The binder covers a largely helical surface of a tetratricopeptide repeat protein from Bacteroidota. This surface mixes charged residues, many of them arginines, with aromatic and aliphatic side chains, and it includes short loops.

Target sequence: MNAADKYYLKAKDNYPYNLEEALEALDYGLSHDDAHAGLLVLQGRIYYRDLSRFEAARENFELALYHDPAYVHTYYEYVRLAIILDDFTRAEKLIGKALTVPGIDKSRIYYNEALMLEKQGAYSDAINSIKKAMLHCQDKNCHEFFTGELERLLAKNTQSKEDSNKSSVVVKYAG

Starting nanobody: QVQLQESGGGLVQPGGSLRLSCAASGTTLSFDDMGWYRQAPGKERELVASIEDFISTKYAESVEGRFTISRDNVKNTLYLQMNSLKPEDTAMYYCRDRIGNSWGQGTQVTVSS

Folding the sequences together gives this model.
Amino acid sequence: MNAADKYYLKAKDNYPYNLEEALEALDYGLSHDDAHAGLLVLQGRIYYRDLSRFEAARENFELALYHDPAYVHTYYEYVRLAIILDDFTRAEKLIGKALTVPGIDKSRIYYNEALMLEKQGAYSDAINSIKKAMLHCQDKNCHEFFTGELERLLAKNTQSKEDSNKSSVVVKYAG
Amino acid sequence: QVQLQESGGGLVQPGGSLRLSCAASGTTLSFDDMGWYRQAPGKERELVASIEDFISTKYAESVEGRFTISRDNVKNTLYLQMNSLKPEDTAMYYCRDRIGNSWGQGTQVTVSS
Repeated sequence: MNAADKYYLKAKDNYPYNLEEALEALDYGLSHDDAHAGLLVLQGRIYYRDLSRFEAARENFELALYHDPAYVHTYYEYVRLAIILDDFTRAEKLIGKALTVPGIDKSRIYYNEALMLEKQGAYSDAINSIKKAMLHCQDKNCHEFFTGELERLLAKNTQSKEDSNKSSVVVKYAG
Repeated sequence: QVQLQESGGGLVQPGGSLRLSCAASGTTLSFDDMGWYRQAPGKERELVASIEDFISTKYAESVEGRFTISRDNVKNTLYLQMNSLKPEDTAMYYCRDRIGNSWGQGTQVTVSS
């Protein structure tokens, strides 16, 4: 196991409870191999999830994609970042690419697609994406989670249709 | 903006159990990266339990095996089941949305004989 791999494992073991130690391990690992996808992606995850450094995270994920377009974890993180930033064009492209990568967890990708669609108010489409995520579940915990998400989105879809009906009626009073 | 409100704290004897709840409102995308933190008097806030991915959980060494984080997506609520409580668990407990950097107001847990 080379030095960069050892620092990657050390960073993983410390995240998220020993954040300073995780960041230090990432710095050392990248000094040995600045093209290591695992180090780049974990550092990018910390940037956007813990440090509010969204553009730095994007740069890390772009470098990871450039050096290793088959590294599955880049897609799990970068799709989520794109959705957070309302960059739905980028999110759609990343989702499409991710679904072609060998070893990708399609349940995670379809779940992120559902989150993207929900953020855009496309609840019916989000429900369809949850159903696709459920088809790729490998255990009961995954299936139970998506059953709860489906129930939640169905309620939002019903409420959205009710709100749309109310907003089509405008009542005004002349004063 | 997500609003978070904790409940379920109280006074309990060592070895006892409590279940904390964190109700979320104002719409969240997901409970991903939500966590429970605690702050004892004179100490900094520390992360004790977290959801890292949509179903993956992690725990601080001091609480592993005793605390369980869970969620109810329909109720938009995060839970912390605390068993085998020790005096060292006495603290104000907070839930947090890490990505949005939103904190609840906290709920006090006191473990004393």

All structures and binding outcomes here are computed, and none has been checked by experiment. Numbering runs sequentially along each chain, without an antibody scheme. Mutations are always in the binder, and each variant is compared with its parent, the best design so far.

## Variant 1

Does S30G/D33P/F54E outperform the parent in predicted binding? In CDR1, S30 grazes the target and D33 forms a salt bridge with target R49. In CDR2, F54 lies against target R108, Y111, F145 and F146.

Prediction: No, performance is on par, and the parent stays. P33 rests against target R49, while E54 pairs with target R80 and still touches Y111 and F145. The new salt bridge may offset the lost one.

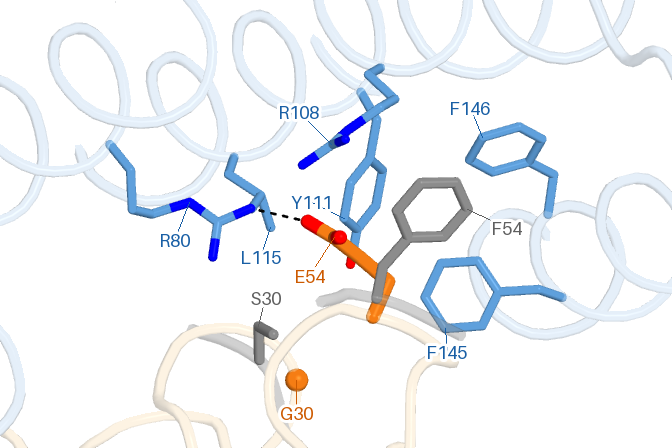
F54E and S30G near target R80, Y111 and F145, with old side chains gray, new ones orange and target residues blue. Dashes in these pictures mark polar contacts in a single prediction; some don't hold up in repeat predictions, and the text doesn't count them.

## Variant 2

True or false: L29I/D53K/I55A would cost the binder some predicted binding. L29 has no steady partner, D53 pairs with target R45 and R108, and I55 touches target F145.

Prediction: True, much is lost. K53 puts a positive charge beside target R108, and A55 no longer reaches F145. Repulsion and lost packing probably both contribute.

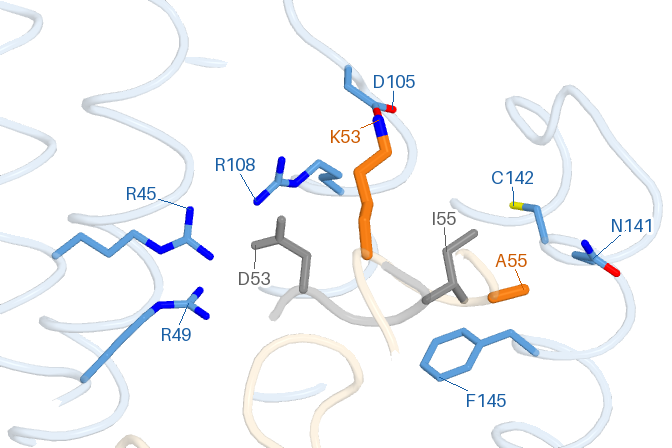
D53K and I55A near target R45, R108 and F145.

## Variant 3

Would D53E/F54D/R98G loosen the modelled grip? Besides changing the arginine-bound D53 and aromatic F54, it replaces CDR3's R98, which hydrogen-bonds to target Y15 and pairs with D50.

Prediction: Yes, greatly. No reliable bound arrangement emerges, so there are no new contacts to read. Removing R98's polar anchor is one plausible cause among several.

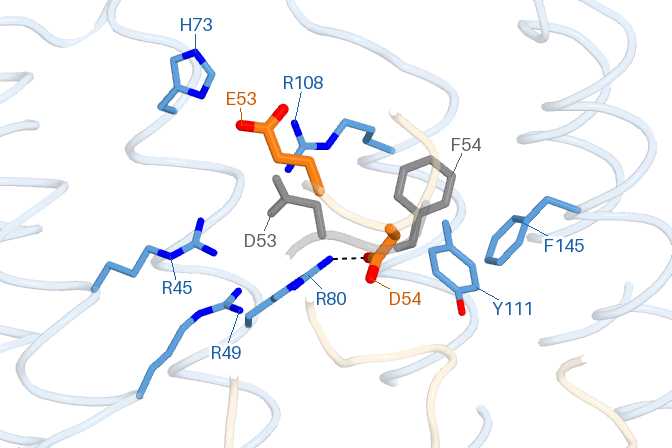
D53E and F54D near target R45, R108 and Y111.

## Variant 4

Is predicted binding diminished in L29I/D53N/I55T? Again the mutations replace the unengaged L29, the salt-bridging D53, and I55 beside target F145.

Prediction: Yes, it is diminished. N53 hydrogen-bonds to target R49 and R108, and T55 keeps touching F145. The loss is smaller than in variant 2, perhaps because a neutral amide avoids repulsion without matching a carboxylate's attraction.

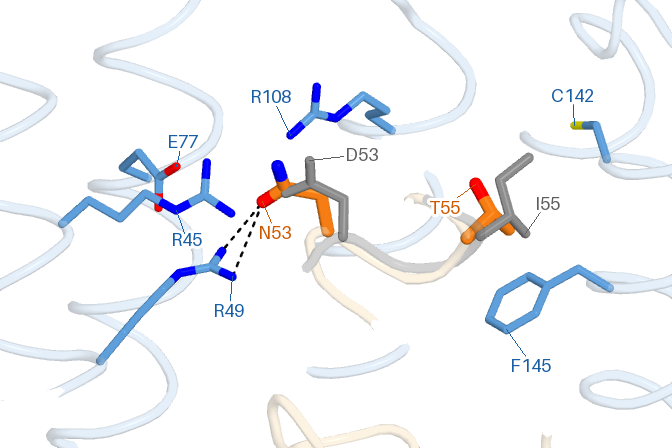
D53N and I55T near target R49, R108 and F145.

## Variant 5

Would S30G/D32N/F54E be a predicted gain or loss? S30 is marginal, D32 pairs with target R80, and F54 sits among the target's aromatics.

Prediction: Neither, so the parent stays. N32 has no steady contact, but E54 takes over target R80 and G30's backbone bonds to Y111. As in variant 1, the phenyl ring at binder position 54 seems replaceable.

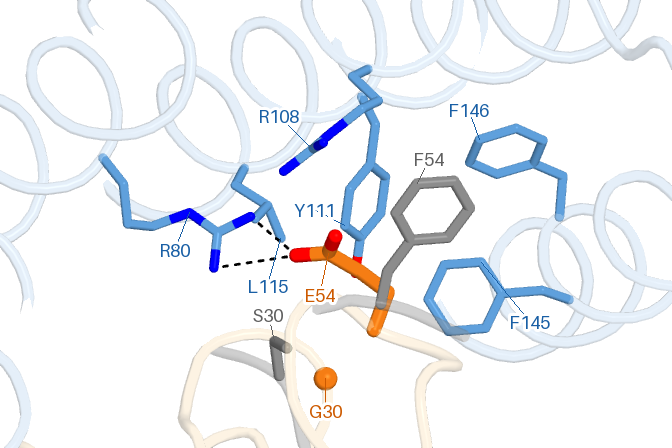
F54E and S30G near target R80, Y111 and F145.

## Variant 6

Is D32Y/I55L/G100T expected to outperform the parent? D32 holds its salt bridge to target R80, I55 contacts target F145, and G100 in CDR3 has no steady partner.

Prediction: Yes, and it becomes the parent. L55 reaches target C142 as well as F145, Y32 only brushes the surface, and T100 stays unengaged. Leucine may fit this nonpolar patch better, although its effect is not isolated.

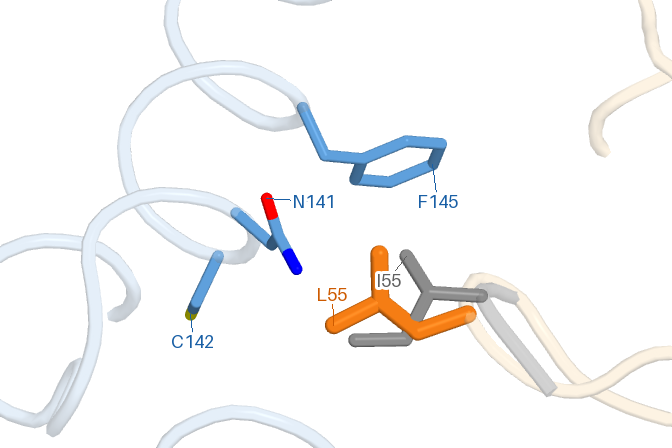
I55L near target N141, C142 and F145.

## Variant 7

True or false: F31W/Y32W/D53W would sacrifice predicted binding. F31 touches target L115 and bonds through its backbone to R80. Y32 is peripheral, and D53 pairs with target R45 and R108.

Prediction: True, by a wide margin. W31 disengages, W32 leans on target R80, and W53 lies against target R108, Y111 and N112. The added bulk apparently cannot replace the lost salt bridges and F31 contacts.

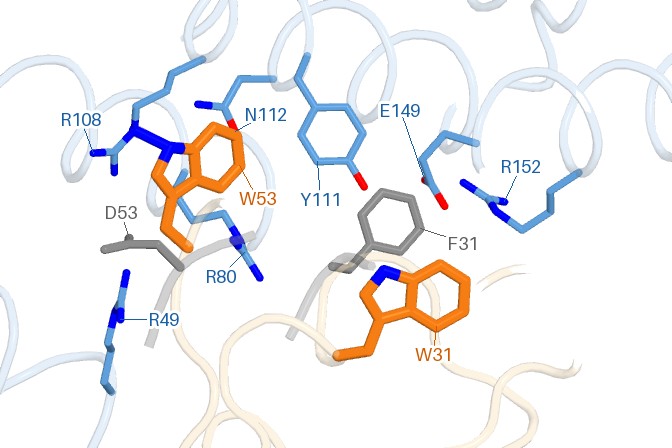
D53W and F31W near target R80, R108 and Y111.

## Variant 8

Would Y32S/E52R/D53R weaken the modelled hold? Y32 makes only glancing contact. E52 pairs with target R45 and bonds through its backbone to R45 and R49, next to the arginine-bound D53.

Prediction: Yes, severely, and the model finds no convincing placement. Turning two acids into arginines opposite an arginine cluster probably replaces attraction with repulsion.

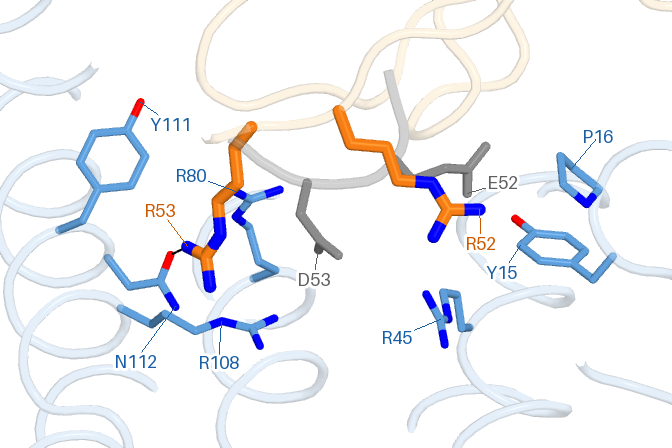
D53R and E52R near target R45, R80 and R108.

## Variant 9

Does Y32R/F54L/N101S diminish predicted binding? Y32 skims target R80, I84 and K119, F54 meets the aromatic patch, and N101 grazes target S52.

Prediction: Yes, sharply, with no trustworthy complex to inspect. R32 might be repelled by target R80 and K119, but the cause remains open.

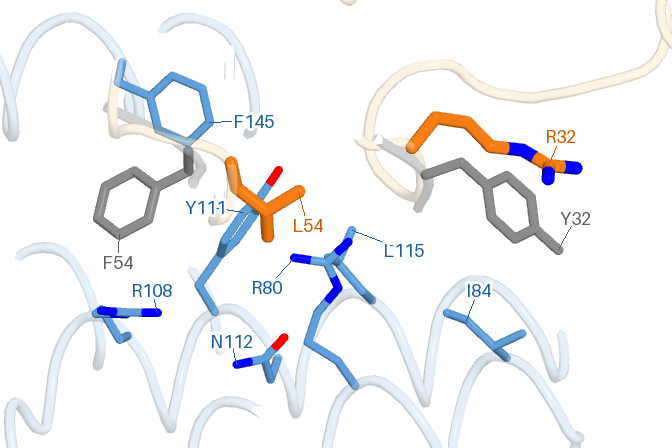
F54L and Y32R near target R80, Y111 and F145.

## Variant 10

Is S30G/D33P/F54P a gain or a loss in predicted binding? In this parent, S30 hydrogen-bonds to target E149 and R152, D33 rests against target R49, and F54 touches target R108, Y111, F145 and F146.

Prediction: A gain, and all three mutations carry forward. G30 makes only light contact, P33 stays against target R49, and P54 keeps target Y111 and F145. The backbones of binder Y32 and A60 gain bonds to target R80 and Y17, respectively. The prolines may stiffen the loops in a useful shape. Variant 1 shares two of these mutations, but its different parent prevents crediting P54 alone.

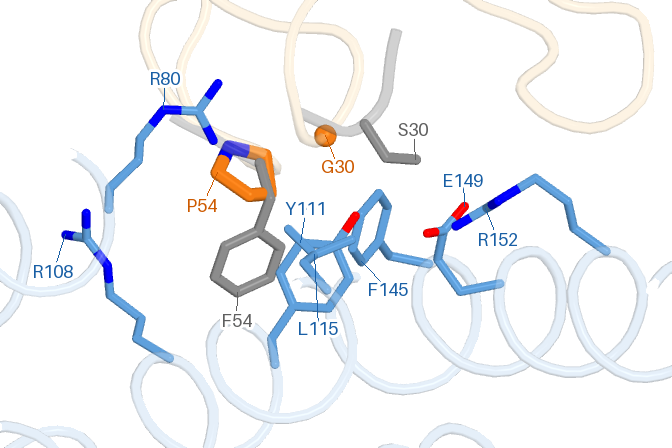
F54P and S30G near target R80, Y111 and F145.

## Variant 11

Should L29I/Y32N/I99P outperform the parent in the model? L29 now touches target I83, L115 and K119, and both L29 and Y32 bond to target R80. I99 lies against target Y48, R49, F54 and I84.

Prediction: Yes, and it is the new parent. I29 and N32 contribute little directly, but binder F31 regains target R80 and L115, and T28 bonds to target K156. P99 keeps target F54 and I84 and adds a backbone bond to S52. The benefit may come from how the loops settle together.

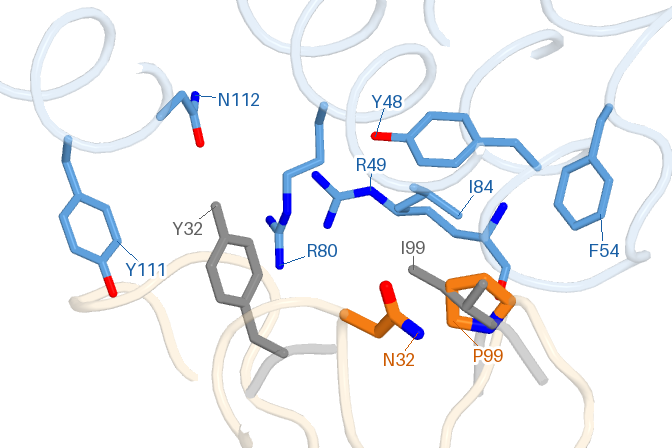
I99P and Y32N near target F54, R80 and I84.

## Variant 12

True or false: T28V/K58S/R96M would give up some predicted binding. T28 bonds to target K156, K58 lies along target P16 and Y17, and R96 bonds to the backbone of target D50.

Prediction: True, binding drops. S58 still holds target Y17 but loses P16, while V28 and M96 cannot make the old side-chain hydrogen bonds. These edge contacts probably matter collectively.

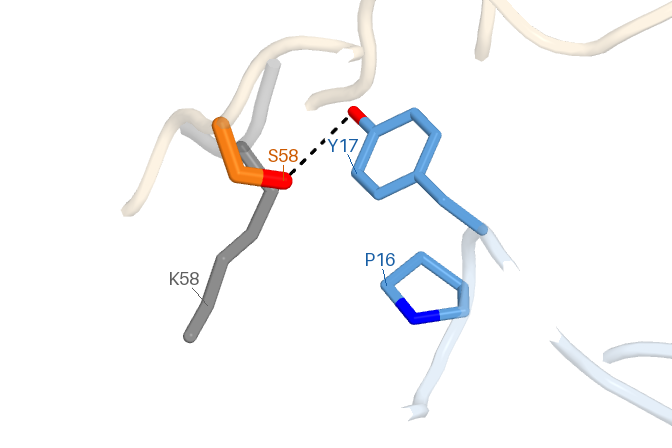
K58S near target P16 and Y17.

## Variant 13

Would F31P/D53E/Y59D slacken the predicted grip? F31 bonds to target R80 and covers L115, E118 and K119. D53 now bridges target R49, R80 and R108, and Y59's backbone bonds to target Y17.

Prediction: Yes, it loosens. P31 retains only target L115, E53 pairs only with target R108, and D59 disengages. Glutamate keeps the charge, but its extra length may fit the arginine cluster less well.

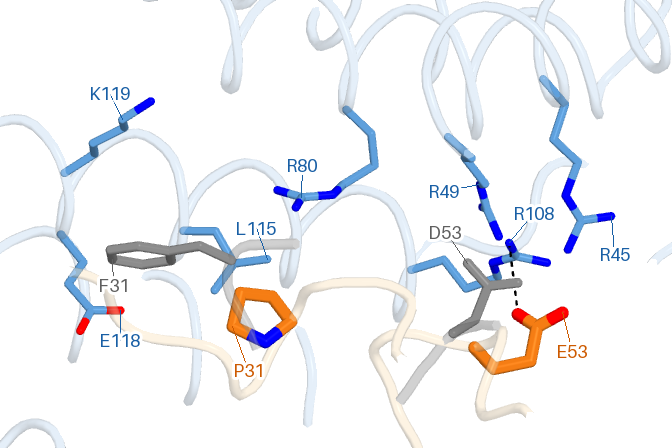
F31P and D53E near target R49, R80, R108 and L115.

## Variant 14

Is modelled binding diminished in F31P/K58L/Y59W? F31 covers the area around target L115, while K58 and Y59 both make backbone bonds to target Y17.

Prediction: Yes, heavily. P31 touches target R80 and L115 without the hydrogen bond, and neither L58 nor W59 keeps steady contact. Since the lost bonds involve backbone atoms, the binder segment beside target Y17 has probably shifted.

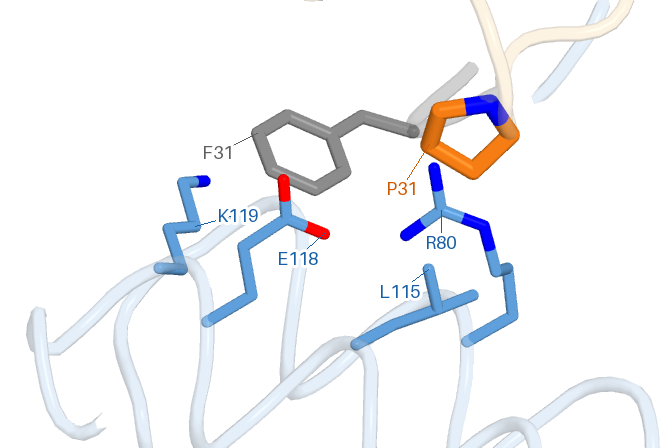
F31P near target R80, L115, E118 and K119.

## Variant 15

Would T28Y/E52D/D53Y bring a computed gain or loss? T28 bonds to target K156, E52 engages target Y15, R45 and R49, and D53 bridges the arginine cluster.

Prediction: A large loss. Y28 bonds to target E149 and R152, D52 pairs with target R49 and R80, and Y53 lies against target R108, Y111 and F145. Despite these new contacts, one acid seems unable to do the work of two.

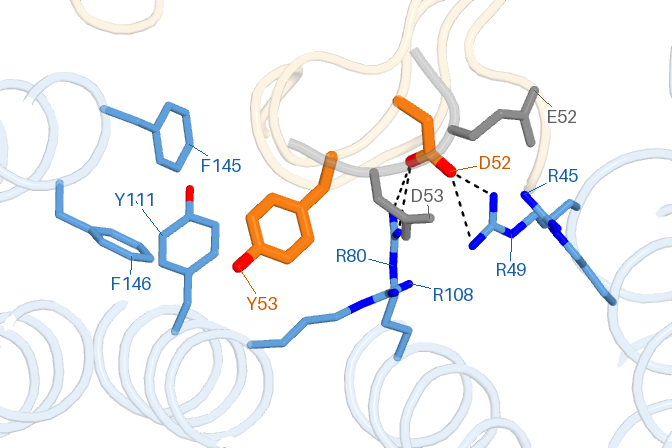
D53Y and E52D near target R45, R49, R80 and R108.

## Variant 16

Is D53A/K58M/Y59W predicted to outperform the parent? D53 pairs with target R49, R80 and R108, while K58 and Y59 hold target Y17.

Prediction: No, it falls far short. None of the new residues keeps a steady contact, suggesting that both the charged centre and the loop anchor suffer.

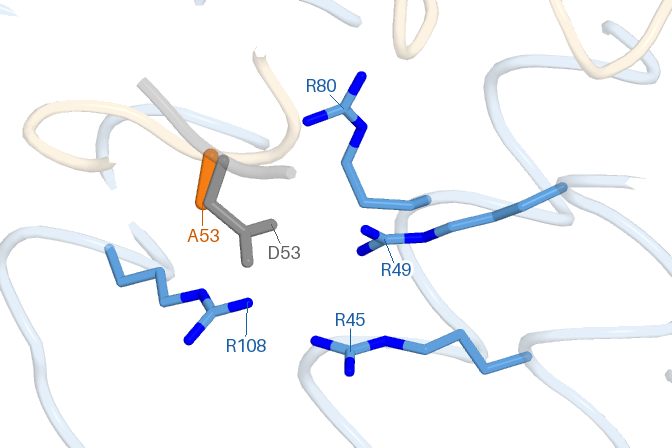
D53A near target R45, R49, R80 and R108.

## What the target favors

The best design is variant 11, which differs from the start by L29I/S30G/D32N/D33P/F54P/I55L/I99P/G100T. It is predicted to bind far better than the starting nanobody, with a confidently modelled interface.

Final sequence: QVQLQESGGGLVQPGGSLRLSCAASGTTIGFNPMGWYRQAPGKERELVASIEDPLSTKYAESVEGRFTISRDNVKNTLYLQMNSLKPEDTAMYYCRDRPTNSWGQGTQVTVSS

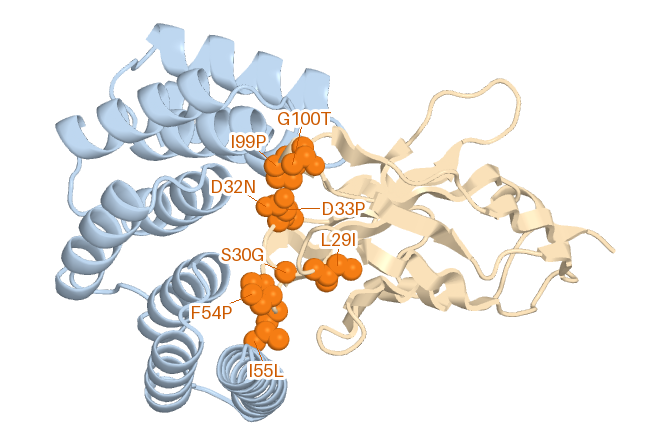
The final complex, with the target pale blue, the binder pale orange and side chains that differ from the start as orange spheres.

The predictions favor an acidic pair, binder E52 and D53, facing target R45, R49, R80 and R108. Every variant that replaces D53 fares worse, even with glutamate, though each also carries other mutations.

Around this centre, they favor nonpolar packing: binder F31 on target L115, P54 and L55 on the patch formed by target Y111, C142 and F145, P33 against target R49 and R80, and P99 on target F54 and I84. Binder position 54 need not be aromatic, and position 32 need not be acidic.

At the edges, they favor keeping binder K58 and Y59 with their backbone bonds to target Y17, the positive R96 and R98 at target D50, and the hydroxyl-bearing T28 near target K156. The changes to avoid, according to these models, are positive charges facing the arginines, large aromatics in place of D53, proline in place of F31, and substitutions that pull the binder away from target Y17.